Designing a nanobody against the toxin CcdB

A phenylalanine on a surface loop was the landmark of this site on CcdB, a toxin from Sphingomonadaceae. Beside it lay a hydrophobic patch of strands, bordered by loops bearing acidic side chains.

Target sequence: MARFDVIKTKSDALVVDCQSEFLEYLQTRFVIPLLPPDLEPKIAERLNPVFLIEGQNYVLYPQFSASIAVRELGPPVASLANQHSRIIDALDMLVSGF

Starting nanobody: QVQLVEYGGGSVQAGGYLRLSCVASGSTSGINIMGWYRQAPGKERELVASISKDGGTNYADSVKGRFTISRDNAKNTVYLQMNSLKPEDTAVYYCAAFSTGFGYGFYWGQGTQVTVSS

Modelled complex:
Amino acid sequence: MARFDVIKTKSDALVVDCQSEFLEYLQTRFVIPLLPPDLEPKIAERLNPVFLIEGQNYVLYPQFSASIAVRELGPPVASLANQHSRIIDALDMLVSGF
Amino acid sequence: QVQLVEYGGGSVQAGGYLRLSCVASGSTSGINIMGWYRQAPGKERELVASISKDGGTNYADSVKGRFTISRDNAKNTVYLQMNSLKPEDTAVYYCAAFSTGFGYGFYWGQGTQVTVSS
């Protein structure tokens, strides 16, 4: 499991694993959910960026992030590692407002 | 865990109306978003309407002005009032919910059939 993998949880949520690889020994992962478009209003384009994953658009919602037990995570279905700056920028906006 | 059960599906003639309800049970305090999807034969499942915990709503273009979503947070229930029904509205309607906190996840009901005959 690599940082910025897209993973389906056991309860069918699609999430991005944002946990640093230096903290792999923890029993939890910090995840940000990816939701289908139009299900929840976007607050801002920087906070709620859109990603194309296997032909479908999904919206990132840092405001719904969680720490999830590793046992609740399935195998990765995609990776957003090549777009990590957009994910980090969204999280930075949530945490610091910048 | 969250469980969703739909009620109110059925058959109606075009121009008619139906009201769907969906009751959530289990770890419901974390439910932030509830909504309705539908899937017609041979088509992909599509969003019909959604409602946030704070009452913000969104609708598919094809149902705007005809369908109204509402939510009773105390009863953990979401409703879909469907007016001016058309044969194109024929589908299985699924309740969906996204929950944070305990019961983190995306949950689906079993679906209820809506059939609109001309």

All structures and binding effects described here were predicted by computation, and none was measured. Numbering runs sequentially along each chain, not by an antibody scheme.

Initially, the binder's Asn32, Phe98 and Thr100 gathered around that phenylalanine, target Phe64. CDR3 also ran along target Ser11, while CDR2 and the framework met target Asp38 and Leu39. Each variant was made by editing the incumbent, the best nanobody up to that point.

1. With p.Phe106Lys and p.Tyr107Leu, predicted affinity fell sharply. Binder Phe106 had rested against target Leu39 and shared a backbone hydrogen bond with target Ser11, which binder Tyr107 also touched. The variant could not be placed reliably, perhaps because lysine was a poor substitute for a ring beside leucine.

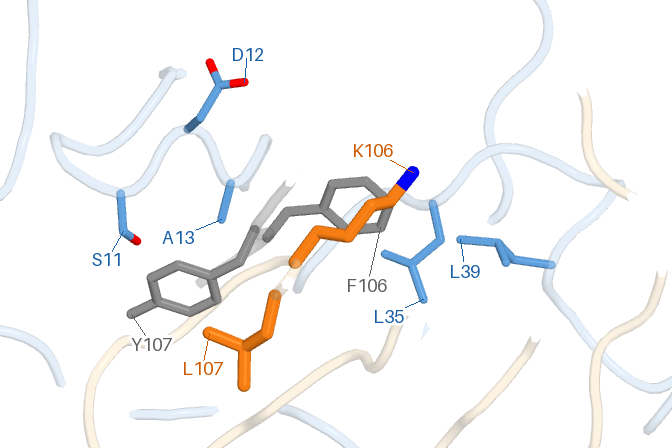
The edits p.Phe106Lys and p.Tyr107Leu near target Ser11 and Leu39, with old side chains gray, new ones orange and target residues blue. Throughout, dashed lines are the polar contacts of just the one model drawn; the text follows the consensus of the predictions, so the two can differ.

2. Combining p.Asn32Ser, p.Tyr104Ser and p.Phe106Gly was predicted to destabilize the complex severely. The original side chains had covered target Phe64, Ala66, Ile68 and Leu39. Shrinking them all probably removed too much packing surface, though no dependable model emerged to show it.

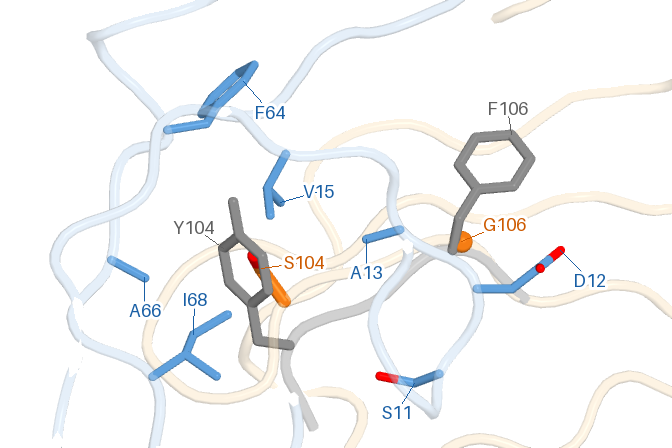
The edits p.Tyr104Ser and p.Phe106Gly, overlaid on the earlier pose, near target Ser11, Phe64 and Ile68.

3. The variant carrying p.Phe106Ser and p.Tyr107Ser was expected to be a much weaker binder. Its position was uncertain. Serine can make the same backbone bond to target Ser11 as phenylalanine, so the loss suggested that one or both rings mattered.

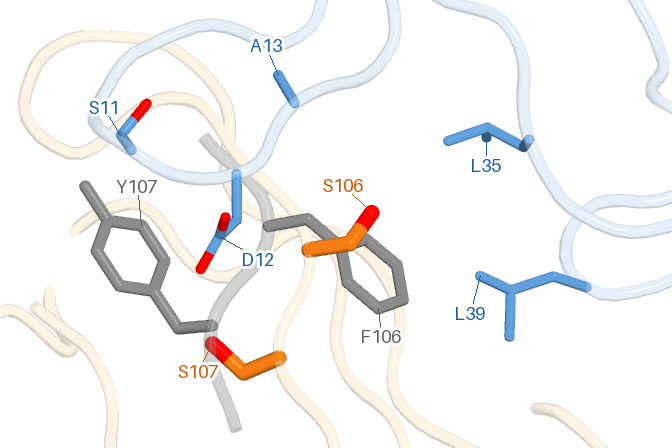
The edits p.Phe106Ser and p.Tyr107Ser beside target Ser11 and Leu39.

4. After p.Asn32Gln and p.Tyr104Phe, the modelled interaction got stronger, and this variant became the incumbent. Binder Gln32 still lay against target Phe64. Without its hydroxyl, binder residue 104 gave up a hydrogen bond to the Phe64 backbone but added target Ala13, Val15 and Pro33 to its contacts with Ala66 and Ile68. A wholly nonpolar ring plausibly suited this patch better, although neither edit was tested alone.

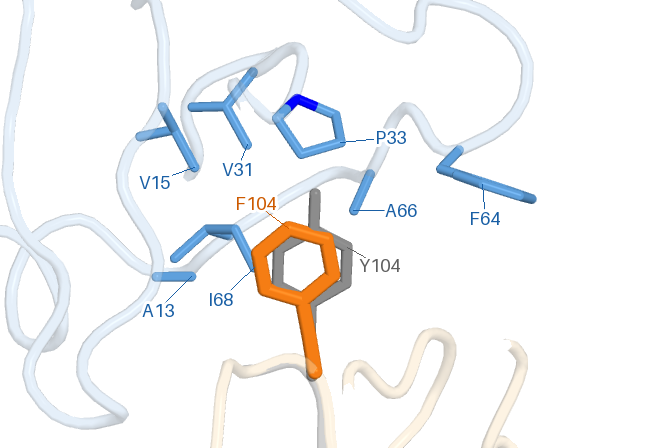
The edit p.Tyr104Phe among target Ala13, Val15, Pro33, Ala66 and Ile68.

5. Together, p.Gln32Arg and p.Ser99Asp were expected to hurt. Arginine retained the contact with target Phe64, and binder residue 99 had no stable partner before or after. Elsewhere, binder Thr100 left Phe64, and binder Phe104 exchanged target Ala13 for Val31, Ser65 and a bond to Thr9. CDR3 seemed to shift, but the contacts did not clearly explain the cost.

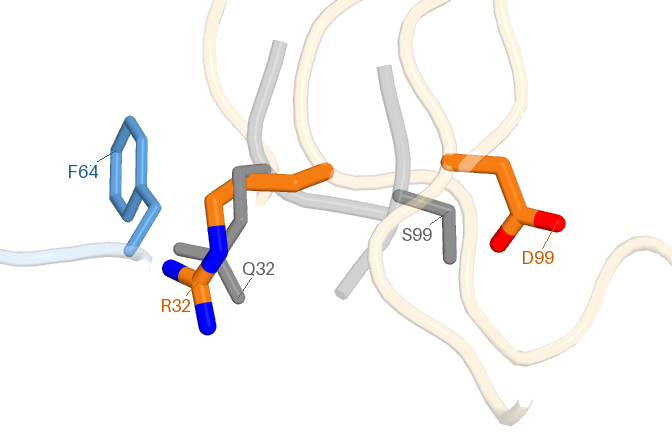
The edits p.Gln32Arg and p.Ser99Asp with target Phe64.

6. The edits p.Thr100Ser, p.Phe106Arg and p.Tyr107Trp lowered predicted affinity. Binder positions 100 and 107 kept their partners. Arg106 preserved the backbone bond to target Ser11 but lay against Asp12 instead of Ala13, Leu35 and Leu39. Binder Tyr37, Leu47 and Ser50 also lost interactions with Leu39, suggesting a looser hold on that loop.

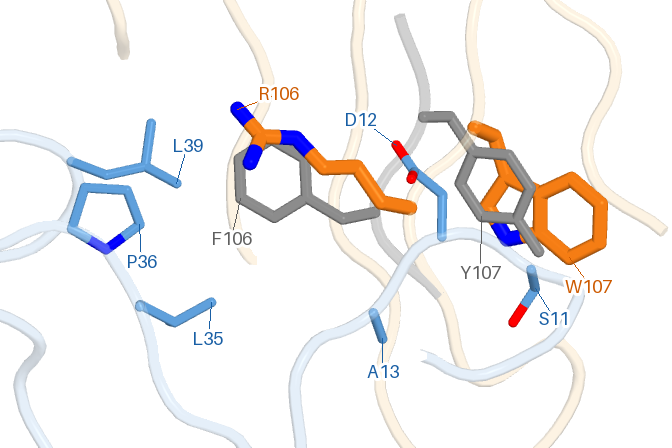
The edits p.Phe106Arg and p.Tyr107Trp near target Ser11, Asp12 and Leu39.

7. With p.Ser52Asn, p.Asn58Ser and p.Thr100Ile, predicted affinity rose, and all three edits passed into the new incumbent. As before, binder residue 52 hydrogen-bonded to target Glu40, residue 58 bonded to the backbone of target Asp38, and residue 100 touched target Phe64. These unchanged partners left the gain unexplained.

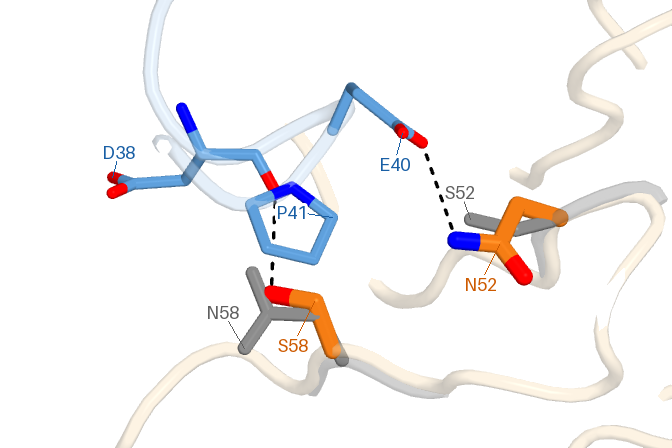
The edits p.Ser52Asn and p.Asn58Ser beside target Asp38, Glu40 and Pro41.

8. Introducing p.Ser50Asn and p.Ile100Leu made the modelled interaction far weaker. Binder Leu100 stayed on target Phe64, and Asn50 added a bond to the backbone of target Asp38. However, binder Leu47 and Ser58 lost their hold on Asp38, and Phe104 lost target Pro33. The larger residue at 50 may have gained its bond at its neighbours' expense.

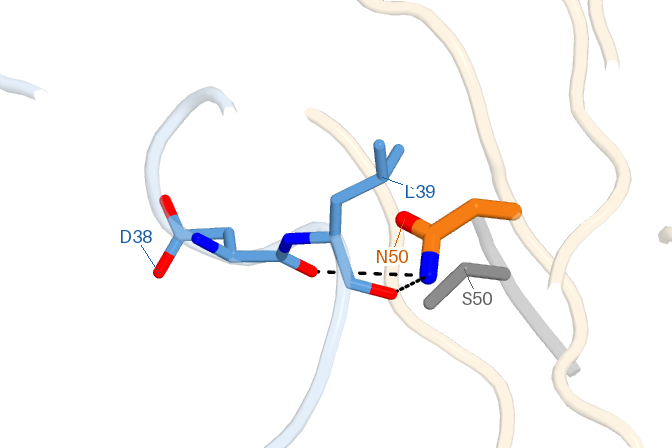
The edit p.Ser50Asn beside target Asp38 and Leu39.

9. The pair p.Ile100Thr and p.Phe106Tyr was predicted to stabilize the complex, giving a new incumbent. The restored threonine still touched target Phe64. Binder Tyr106 kept target Ser11, Ala13 and Leu39 while trading Leu35 for Asp12, so a ring with a polar tip may suit this boundary between nonpolar and acidic surface. Among other shifts, binder Ile33 reached Phe64, Tyr107 hydrogen-bonded to Ser11, and the Phe104 backbone switched from target Ser11 to Thr9.

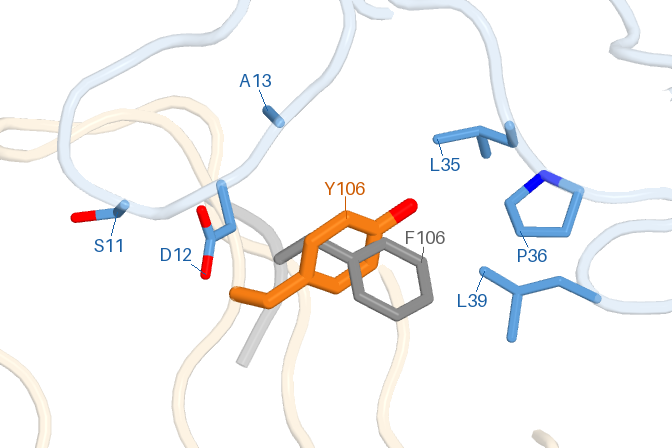
The edit p.Phe106Tyr among target Ser11, Asp12, Ala13 and Leu39.

10. A variant with p.Ser58Gly, p.Thr100Asn and p.Tyr106Pro was expected to be a far weaker binder. No trustworthy arrangement emerged. Proline lacks both an aromatic ring and an amide hydrogen, so it may have disrupted the pairing with target Ser11. Glycine also removed the hydroxyl that had bonded to target Asp38.

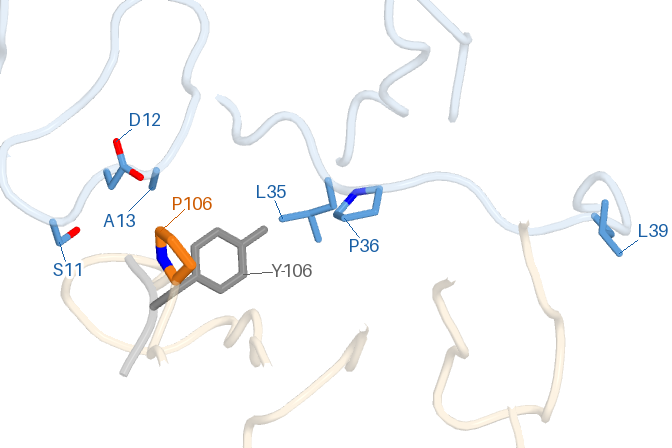
The edit p.Tyr106Pro near target Ser11, Asp12 and Leu39.

11. On making p.Ser58Arg and p.Gly105Tyr, predicted affinity dropped steeply. Binder Ser58 had bonded to the backbone of target Asp38, while Gly105 had only grazed target Thr9, Ser11 and Ala13. Either spot may have lacked room for a bulky replacement, but the new geometry was too uncertain to tell.

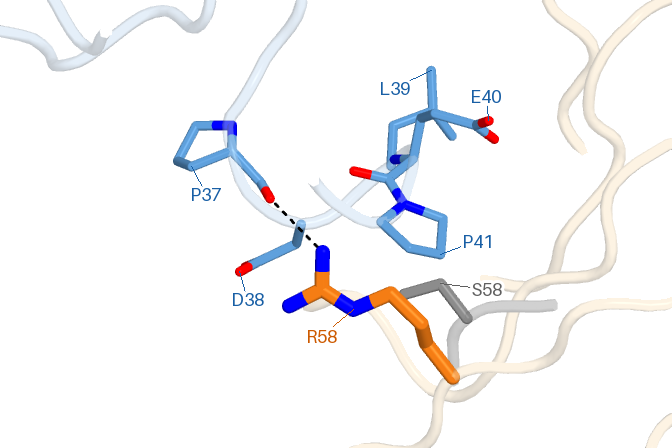
The edit p.Ser58Arg beside the target stretch from Pro37 to Pro41.

12. The set p.Ser50Glu, p.Phe98Val and p.Phe104His was expected to hurt badly. The nanobody found no convincing placement. Binder Phe98 had covered target Pro33, Leu35 and Phe64, and Phe104 had occupied the adjoining hydrophobic patch. Smaller or more polar replacements probably fitted poorly, and glutamate brought negative charge toward an already acidic loop.

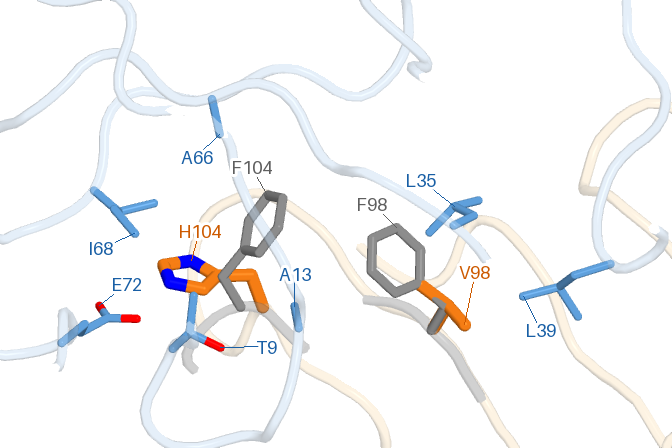
The edits p.Phe104His and p.Phe98Val, overlaid on the earlier pose, near target Leu35, Ala66 and Ile68.

13. With p.Ile33Tyr, p.Gly103Ser and p.Tyr107Trp, the modelled interaction became much weaker. Binder Ile33 had touched target Leu39, Glu40 and Phe64, whereas neither Tyr33 nor Ser103 found a lasting partner. Trp107 leaned on target Ser11 without the former hydrogen bond. Despite new bonds elsewhere, binder Ser50 and Asn52 lost theirs to Leu39 and Glu40, as though tyrosine had pushed that loop away.

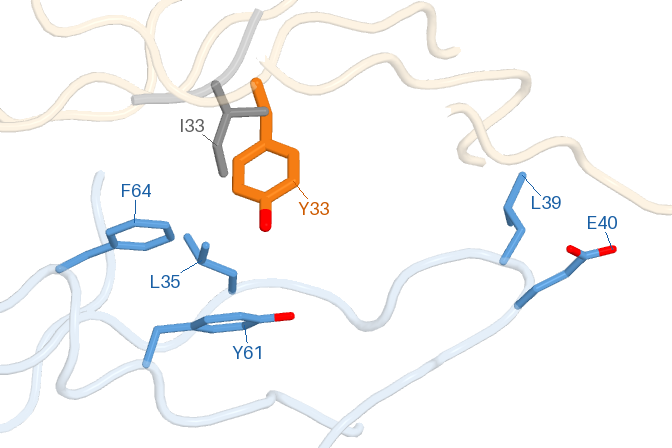
The edit p.Ile33Tyr near target Leu39, Glu40 and Phe64.

14. The combination of p.Thr100Ser, p.Gly103Asn and p.Tyr106Arg was predicted to destabilize the complex greatly. Binder Arg106 formed a salt bridge with target Asp12 but abandoned Ala13 and Leu39. Ser100 merely brushed target Phe64, and Asn103 made no persistent contact. The charge pair apparently could not repay the lost packing.

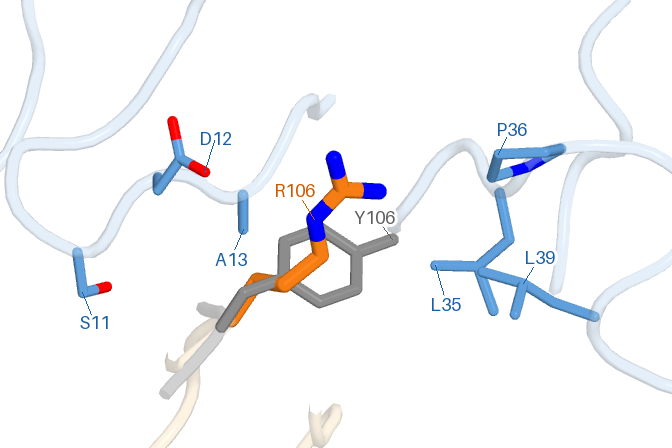
The edit p.Tyr106Arg near target Asp12, Ala13 and Leu39.

15. The edits p.Gly56Asp and p.Tyr106Asn gave what was expected to be a weaker binder. Binder Asp56 gained a contact with target Pro41, and Asn106 bonded to the backbones of target Ser11 and Asp12. Yet position 106 again lost target Ala13 and Leu39, which pointed to the value of its ring.

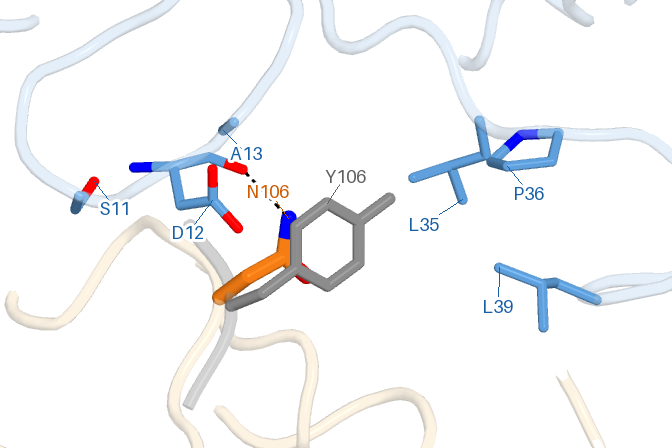
The edit p.Tyr106Asn beside target Ser11, Asp12 and Leu39.

16. After p.Phe98His, p.Gly105Tyr and p.Tyr106Phe, predicted affinity fell a long way. The complex could not be modelled with confidence. Phenylalanine at 106 had served in earlier incumbents, so the likelier causes were polar histidine against target Pro33, Leu35 and Phe64, or crowding at binder position 105.

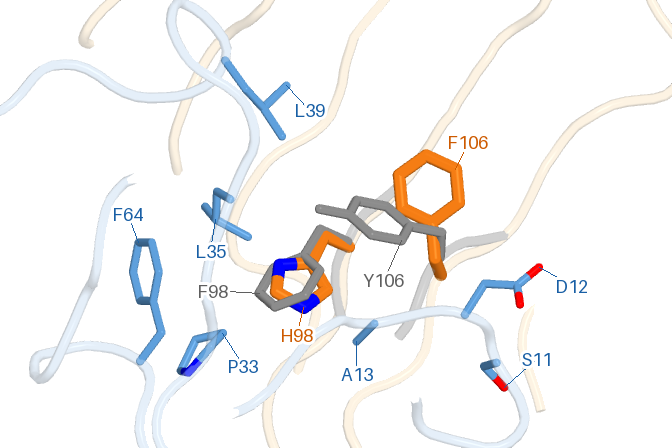
The edits p.Tyr106Phe and p.Phe98His, overlaid on the earlier pose, near target Pro33, Leu35, Leu39 and Phe64.

17. Pairing p.Phe98Leu with p.Phe104Gly was expected to hurt severely. No reliable binding geometry was found. Leucine offered target Phe64 a smaller surface, and glycine left no side chain to cover target Val15, Ala66 and Ile68, probably hollowing out the hydrophobic centre of the interface.

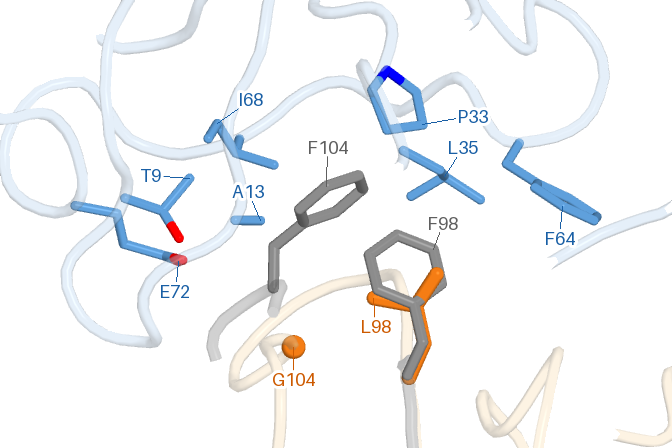
The edits p.Phe104Gly and p.Phe98Leu, overlaid on the earlier pose, near target Pro33, Phe64 and Ile68.

Variant 9 was the best overall, with a confidently modelled interface and a predicted affinity far above that of the start. It carried p.Asn32Gln, p.Ser52Asn, p.Asn58Ser, p.Tyr104Phe and p.Phe106Tyr.

Final nanobody: QVQLVEYGGGSVQAGGYLRLSCVASGSTSGIQIMGWYRQAPGKERELVASINKDGGTSYADSVKGRFTISRDNAKNTVYLQMNSLKPEDTAVYYCAAFSTGFGFGYYWGQGTQVTVSS

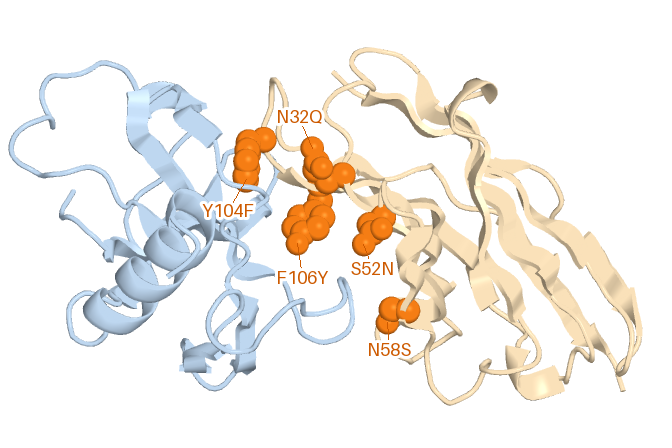
The final complex, with the target pale blue, the binder pale orange and side chains that differ from the start as orange spheres.

Against this target, the predictions favored an aromatic CDR3. Binder Phe98 covered target Pro33, Leu35 and Phe64, and binder Phe104 filled the patch around target Val15, Ala66 and Ile68. Position 106 did best with tyrosine or phenylalanine, joining a backbone bond to target Ser11 with packing against Ala13 and Leu39. Around that core, they favored binder Ile33 between target Leu39 and Phe64, with compact polar residues at 50, 52 and 58 bonding to the target loop from Asp38 to Glu40.

The predictions argued against removing those rings, adding bulk at binder positions 33, 50 or 105, and trading nonpolar packing for a salt bridge or an extra hydrogen bond. Because every variant combined edits, these preferences remained inferences, best supported at the repeatedly edited positions 98, 104 and 106.